# Side-chain choices in a minibinder for a HAD family hydrolase

A phenylalanine on a loop of the target, a HAD family hydrolase from Chloroflexota, is hemmed in by two helices of a 94-residue starting binder. All structures and binding effects described here come from calculation and have not been tested experimentally.

Target sequence: MNIYFDCDYTLITWDGKLRPKVEDTFRKLKEDGHDIYVWSGVGIRWLEVRRHNLEQYVTDCFHKPLFDYERKMQEFGIDPRPDIIVDDYLEITRFFGGIRITPYVYEKLDDRDMDKVYQFISSVSSNQRPDFTLNS

Starting binder: GVDEALLERLRNSPEFKSFSKEDQEIIAGSFKEGIGEELVIVVKNMSEDNFKKFLNMFKEDVDMISEDDAKEFAKSEKISVAKAKVVLVPRMFS

Predicted structure:
């Protein structure tokens, strides 16, 4: 599957600290044969991906659409289409389908929401339908 | 969501504290739910004085929004370009 992760407050804090278990989750998703994308409304975030040594797992980075998602995806040249998104913003997770994750604003070393993301994606790969957010 | 991070910035802002309790609750509720449609409605119906305060809180952030995106969104939602930029800020950081 093509899995899109939001950057800010999904993968990193407001000051750029990596959420626990991101590397482990990306590694396991790649081992399971998924492709990982990172998108952000701020812009193309390859610098953040490289800062955290994640570039080996990430297939591409895109500018995330803020509205009119289908048309803006075409305008921004976003390909492939997301199969699942991981984002803290409800509207976009409702549109594409995926996981509404609890926002990671401040460092919390015991945060384990990335393990729940992996478990959810693994259940989808076994032909269960995903249509809910984590912790919602 | 990202809305809670922006809400923390809002709560610490003197401008937000000057809003009516009703307006504070509407704005905070819109950010907590991550529902862009409610924020558009709140900003669309905001008084000019309250909107100036709200805009000032995002002064640096609104400059990061593409002018073409803001004009397009403003036309679609029938709001000013300035209001469009403010509404798009939380989406940009989500």
């Amino acid at each position: 599957m093509n899995i899109y992760f939001d950057c800010d407050y999904t993968l990193i804090t407001w000051d750029g600290k990596l959420r626990p278990k991101v590397e482990d989750t990306f590694r396991k998703l790649k081992e399971d044969g998924h492709d990982i994308y990172v998108w952000s409304g701020v812009g193309i975030r390859w610098l953040e991906v490289r800062r955290h040594n994640l570039e080996q797992y990430v297939t591409d980075c895109f500018h995330k659409p803020l509205f009119d998602y289908e048309r803006k995806m075409q305008e921004f040249g976003i390909d492939p289409r997301p199969d699942i998104i991981v984002d803290d913003y409800l509207e976009i997770t409702r549109f594409f389908g995926g996981i509404r994750i609890t926002p990671y604003v401040y460092e919390k070393l015991d945060d384990r929401d990335m393990d729940k993301v992996y478990q959810f994606i693994s259940s989808v790969s076994s032909n269960q339908r995903p249509d809910f957010t984590l912790n919602s | 969501g990202v809305d809670e991070a922006l809400l923390e910035r809002l709560r610490n802002s003197p401008e937000f504290k000057s809003f009516s309790k009703e307006d504070q609750e509407i704005i905070a509720g819109s950010f907590k739910e991550g529902i862009g449609e409610e924020l558009v409605i709140v900003v669309k119906n905001m008084s000019e004085d309250n909107f100036k305060k709200f805009l000032n809180m995002f002064k640096e952030d609104v400059d990061m929004i593409s002018e073409d995106d803001a004009k397009e969104f403003a036309k679609s939602e029938k709001i000013s370009v300035a209001k469009a930029k403010v509404v798009l800020v939380p989406r940009m950081f989500s």

That phenylalanine is the target's Phe67. Each variant makes substitutions in the best design so far, initially the starting binder, and is compared with it.

1. Asn50, in the binder's helix 5, has no steady target contact. What does Asn50→Asp do? Predicted affinity is about the same, and the variant is set aside. The aspartate also finds no steady partner.

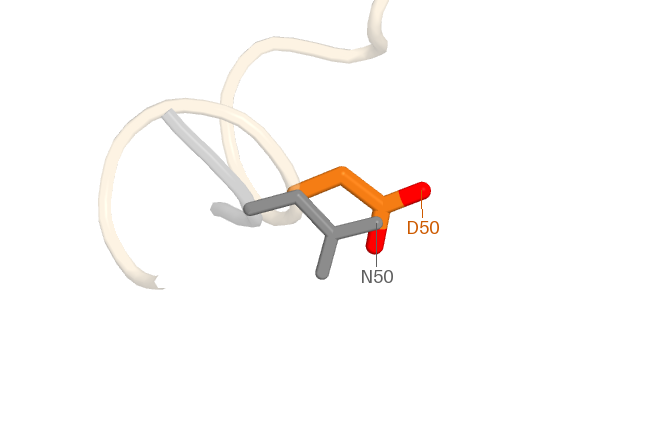
Asn50→Asp, with no target residue near enough to draw; close-ups show old side chains in gray, new ones in orange and target residues in blue. The close-ups each come from a single predicted structure, whose polar contacts are dashed; the description keeps to bonds found in a majority of the models.

2. Lys32, in helix 3, hydrogen-bonds through its backbone to target Arg100. How does Lys32→Gln fare? Computed binding holds level, so lysine stays. Glutamine only grazes Arg100, suggesting that the bond contributes little.

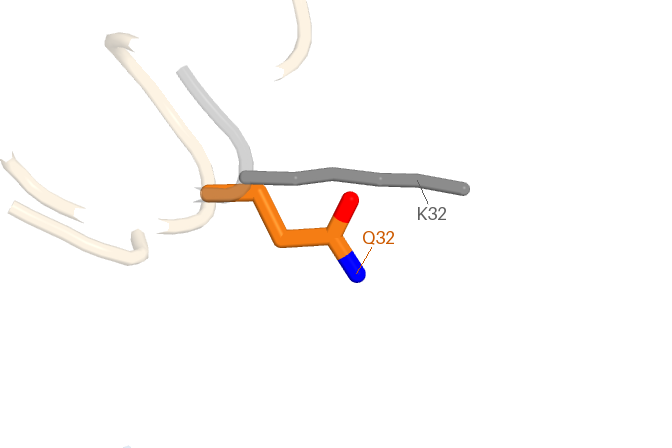
Lys32→Gln, with no target residue in drawing range.

3. Glu72, in helix 6, rests on target Phe67 and forms salt bridges with Arg71 and Lys72, while Phe93, in helix 7, touches target Val42. What follows from Glu72→Trp/Phe93→His? The pair is disfavored by the calculation and dropped. No reliable pose emerges. Tryptophan cannot form those salt bridges, a plausible cost, though histidine may share responsibility.

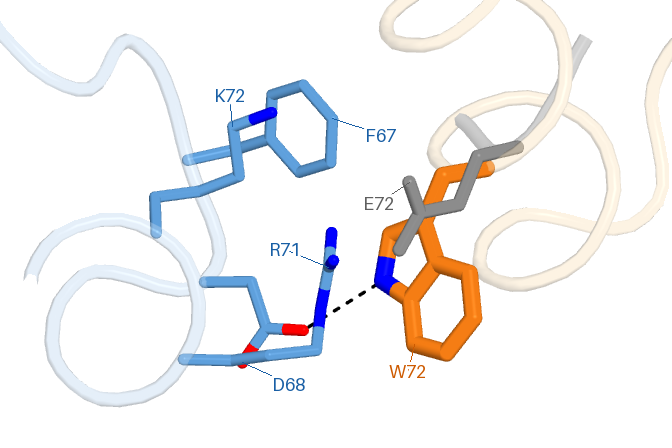
Glu72→Trp beside target Phe67, Asp68, Arg71 and Lys72.

4. Loop residue Ile65 brushes target Leu66, and Arg91, in helix 7, hydrogen-bonds to the Leu66 backbone and lies against Leu66 and Tyr89. How does Ile65→Ser/Arg91→Leu compare? It underperforms in silico and is discarded. Its placement is uncertain. Leucine's side chain cannot donate a hydrogen bond, which may matter, but the substitutions are not tested separately.

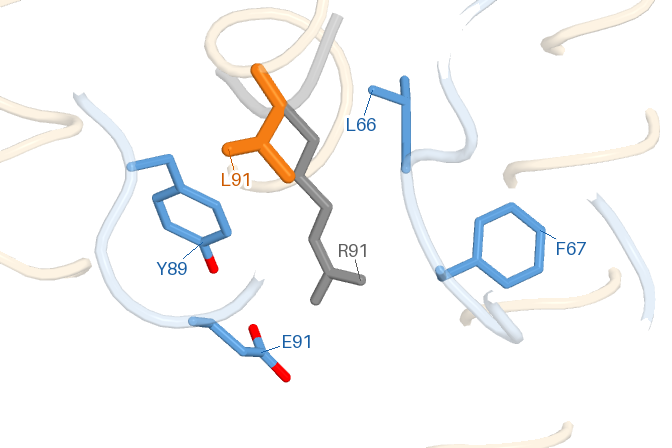
Arg91→Leu with target Leu66, Phe67, Tyr89 and Glu91.

5. Met92, in helix 7, contacts target Gly41 and Val42, with a backbone-to-backbone hydrogen bond to Gly41. The terminal Ser94 touches target Tyr89 and bonds through its backbone to Lys64. What about Met92→Tyr/Ser94→Leu? Predicted affinity is lower, and neither is kept. The model cannot place this binder with confidence; either bulkier side chain might crowd the site.

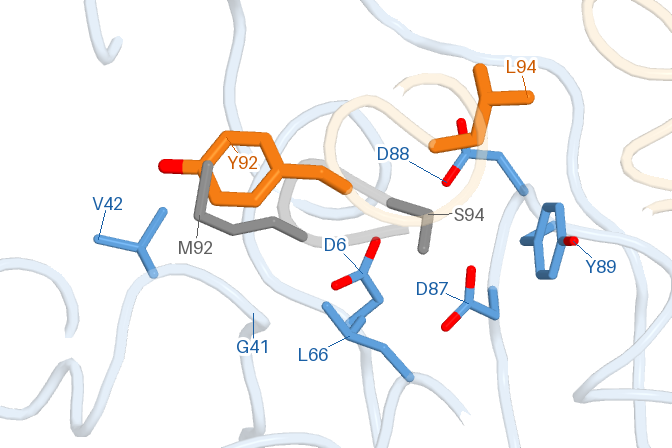
Met92→Tyr/Ser94→Leu among target Asp6, Gly41, Val42, Leu66, Asp87, Asp88 and Tyr89.

6. Asp3, in the opening loop, has no steady contact, and Glu33, in helix 3, skims target Leu90 and Arg100. Does Asp3→Glu/Glu33→Arg matter? The calculation shows little difference, and the starting binder stays. Glu3 grazes target Tyr89, Arg33 finds no partner, and binder Lys32 loses its bond to Arg100. These positions appear peripheral.

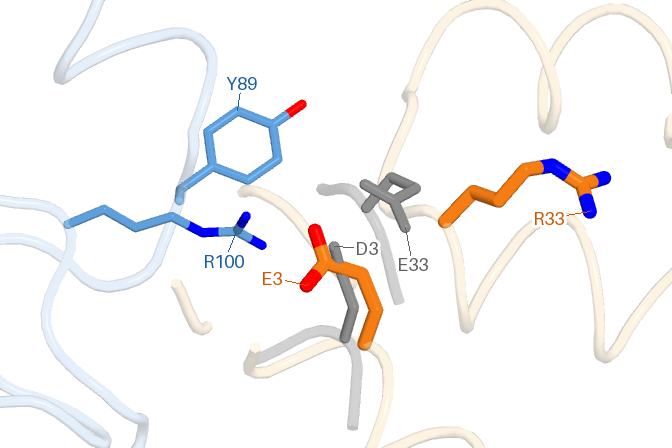
Asp3→Glu/Glu33→Arg near target Tyr89 and Arg100.

7. Val2, in the same loop, leans on target Tyr9 and makes a backbone hydrogen bond to Asp88. What is the effect of Val2→Ile? Computed binding hardly moves, so valine remains. The similar isoleucine still meets Tyr9, and a new backbone bond from binder Glu33 to target Arg100 may offset the lost Asp88 bond.

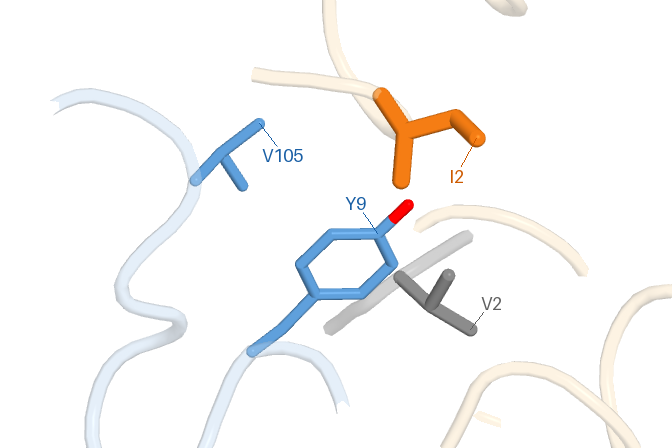
Val2→Ile with target Tyr9 and Val105, the old binder overlaid on the new pose.

8. Gly1 lightly touches target Asp88, Arg100 and Pro103, while Met92 sits against target Gly41 and Val42. How does Gly1→His/Met92→Ala perform? It is favored by the calculation and becomes the best design so far. His1 has no steady contact. Ala92 nestles against target Gly41 and Leu66, though without the Gly41 hydrogen bond. Binder Arg91 gains hydrogen bonds to target Lys64 and Tyr89, and Phe93 reaches Tyr9. A smaller residue may let helix 7 settle better, although neither substitution is isolated.

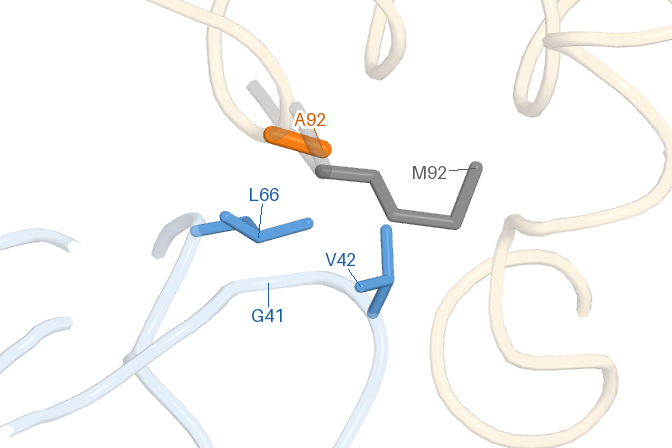
Met92→Ala beside target Gly41, Val42 and Leu66.

9. Asn50 still lacks a steady contact. What does Asn50→Asp do in this background? Computed binding goes up, and the substitution is carried forward. The pose shifts: Asp50 lies against target Trp14 and hydrogen-bonds to Tyr106, whose hydroxyl suits a carboxylate. The binder's Glu38 meets target Pro103, and its Val42 meets Val105 and Tyr106. Given variant 1, the benefit seems to depend on the earlier substitutions.

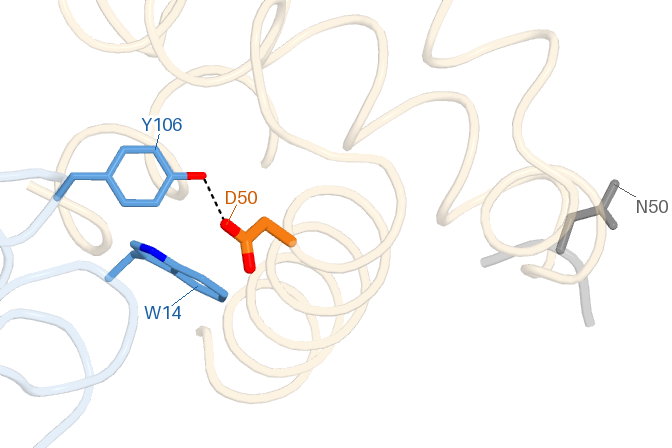
Asn50→Asp with target Trp14 and Tyr106, the old binder overlaid on the new pose.

10. Phe73, in helix 6, presses on target Phe67. How does Phe73→Ile compare? The two are roughly tied in silico, and phenylalanine is retained. Isoleucine also contacts Phe67, although binder Leu88 no longer does, so a nonpolar side chain may suffice without a ring.

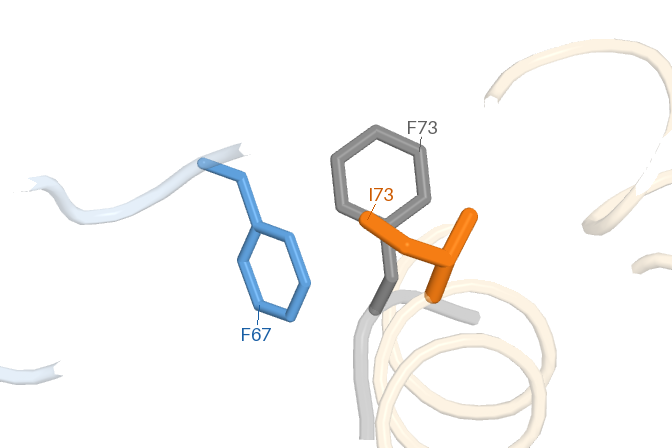
Phe73→Ile against target Phe67.

11. Phe93 now rests on target Tyr9. What happens with Phe93→Arg? It is predicted to boost binding greatly and joins the best design so far. Arginine lies along target Asp8, Tyr9 and Val42 and forms a salt bridge with Asp8, while binder Ala92 gains the backbone bond to Gly41. Its long side chain probably supplies both packing and a complementary charge, outweighing repulsion from nearby target Arg45.

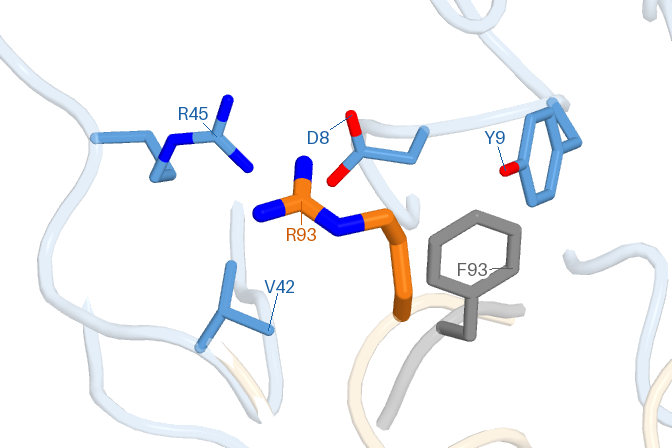
Phe93→Arg among target Asp8, Tyr9, Val42 and Arg45.

12. Met64, in helix 5, contacts target Val42, whereas Lys83, in helix 7, has no steady partner. What comes of Met64→His/Lys83→Glu? Predicted affinity is essentially unchanged, and the pair is left behind. Neither new residue holds a contact, suggesting that methionine's packing is dispensable.

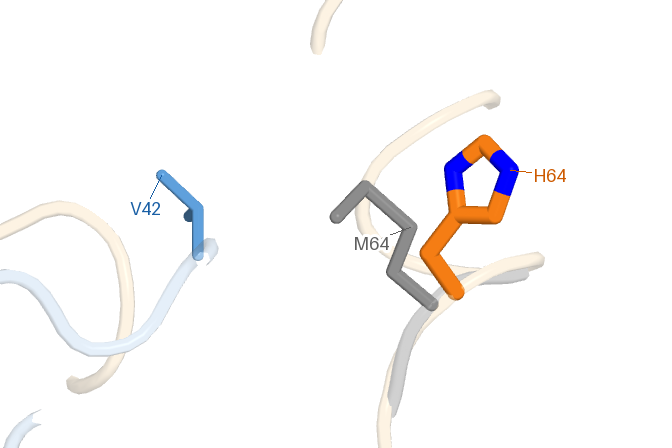
Met64→His near target Val42.

13. Asp61, also in helix 5, only brushes the target Val42 that Met64 contacts. How does Asp61→Ala/Met64→His fare? Computed binding goes down sharply, and the variant is rejected. Ala61 still brushes Val42, and His64 touches it and bonds to its backbone, but binder Ala92 loses its Gly41 bond and Arg93 leaves Tyr9. Since His64 is tolerated in variant 12, Ala61 or the combination may be unsettling helix 7.

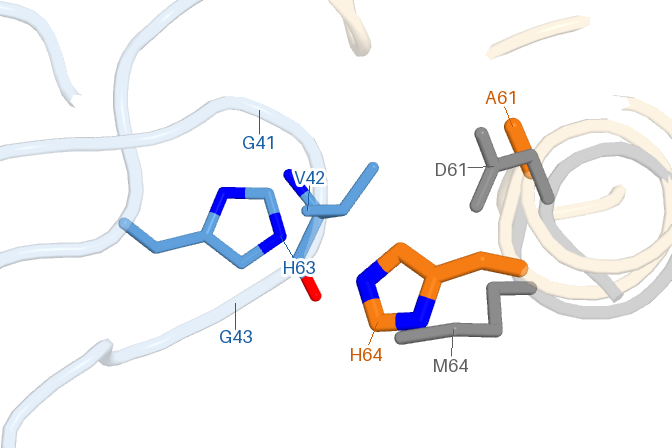
Asp61→Ala/Met64→His with target Gly41, Val42, Gly43 and His63.

14. Phe54, in helix 5, lies on target Trp14, and Arg93 pairs with target Asp8. What results from Phe54→Leu/Arg93→Glu? The calculation strongly disfavors it, so both originals stay. Leu54 still meets Trp14, but Glu93 scarcely reaches Asp8 or Tyr9, and binder Ala92 loses its Gly41 bond. Replacing a salt bridge with like charges is the likely cause, though leucine may contribute.

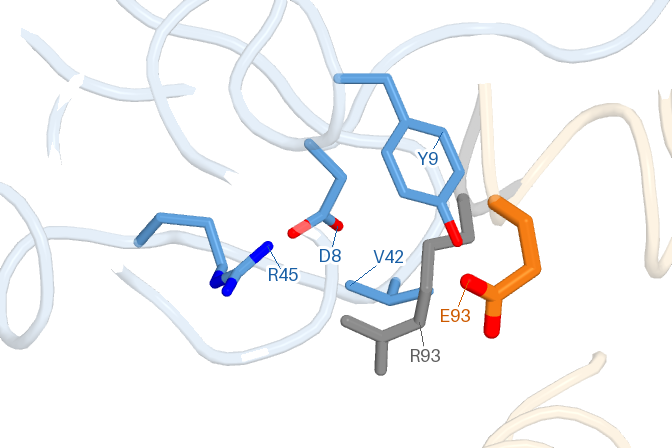
Arg93→Glu among target Asp8, Tyr9, Val42 and Arg45.

15. Loop residue Gly36 now has no steady contact, and Met64 touches target Val42. What does Gly36→Ile/Met64→His do? It underperforms badly in silico and is not adopted. His64 keeps the Val42 contact and Ile36 makes none, but the pose shifts, pulling binder Glu38 from target Arg100 and Pro103, and Leu39 from Tyr9. Isoleucine may distort the loop.

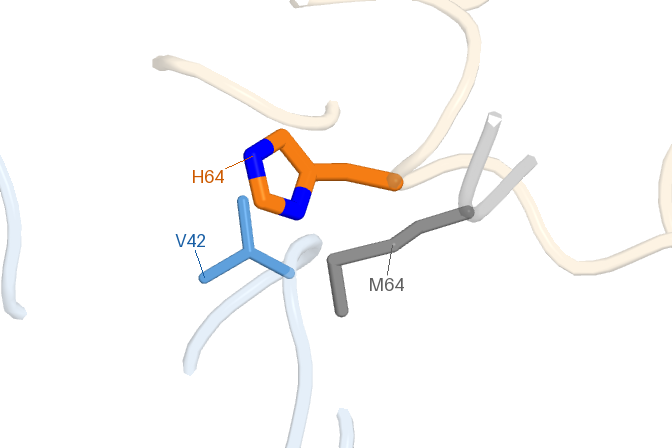
Met64→His beside target Val42.

16. Leu39, in helix 4, sits against target Tyr9 and Val105, and Met64 against target Val42. How does Leu39→Glu/Met64→His compare? Computed binding is much the same, and the best design so far stands. Glu39 touches Tyr9 and hydrogen-bonds to it, perhaps compensating as His64 lets go of Val42 and binder Glu38 loses its Arg100 salt bridge.

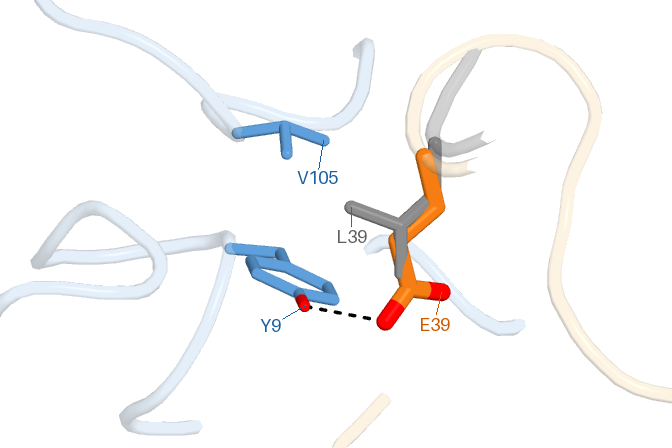
Leu39→Glu with target Tyr9 and Val105.

17. Gly36 has no steady target partner, so what does Gly36→Ile do alone? It is predicted to diminish binding severely, and glycine stays. Ile36 makes no contact, yet the pose shifts and binder Glu38 and Leu39 lose the same contacts as in variant 15. This substitution is thus enough to explain that result. The loop probably needs a backbone shape that glycine allows and branched isoleucine resists.

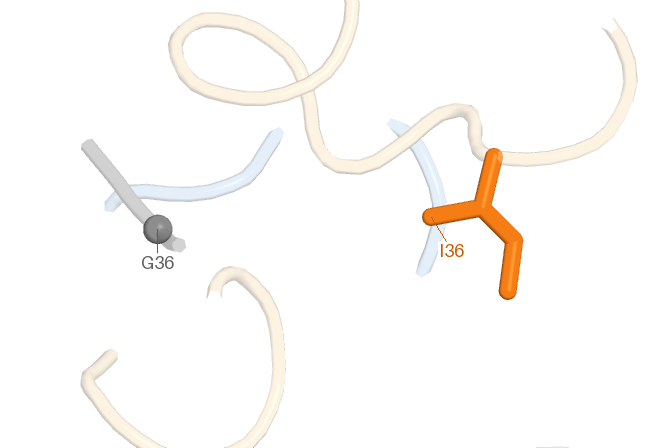
Gly36→Ile, the old binder overlaid on the new pose, with no target residue near enough to draw.

The best design overall is variant 11, carrying Gly1→His/Asn50→Asp/Met92→Ala/Phe93→Arg. Its predicted affinity is far higher than that of the starting binder, and its interface is modeled with confidence.

Final binder: HVDEALLERLRNSPEFKSFSKEDQEIIAGSFKEGIGEELVIVVKNMSEDDFKKFLNMFKEDVDMISEDDAKEFAKSEKISVAKAKVVLVPRARS

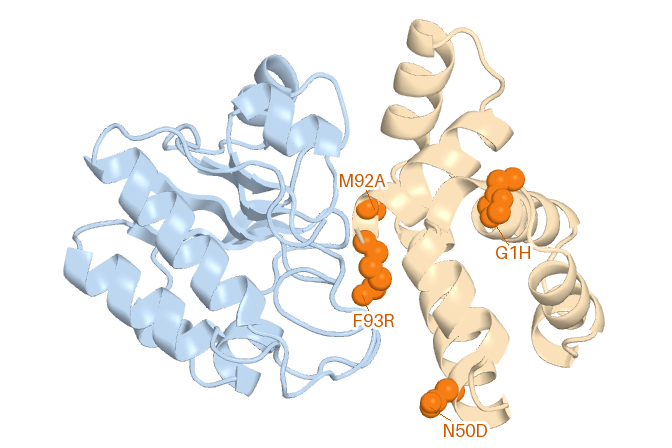
The final complex, with the target pale blue, the binder pale orange and side chains that differ from the start as orange spheres.

The predictions favor a binder anchored by the end of helix 7. Position 93 does best with arginine, which pairs with target Asp8 and packs along Tyr9 and Val42. Beside it, a small Ala92 fits against target Gly41 and Leu66, and Arg91 hydrogen-bonds to Leu66 and Tyr89.

Around target Phe67, the models place nonpolar side chains at binder positions 73 and 88, and the acidic Asp69 and Glu72 facing target Lys72, with Glu72 also reaching Arg71. Target Trp14 is covered by binder Met46, Asp50, Lys53 and Phe54, the aspartate helping only in the later background. In helix 4, Glu38 pairs with target Arg100, while nonpolar Leu39 and Val42 cover the target's Tyr9, Val105 and Tyr106. Positions 39, 64 and 73 show some latitude.

The clearest thing to avoid is isoleucine in place of Gly36, even though that position makes no steady contact. On the weaker evidence of paired substitutions, the calculations also argue against an acid at 93, bulky residues at 92 and 94, and removing the charges at 61, 72 or 91.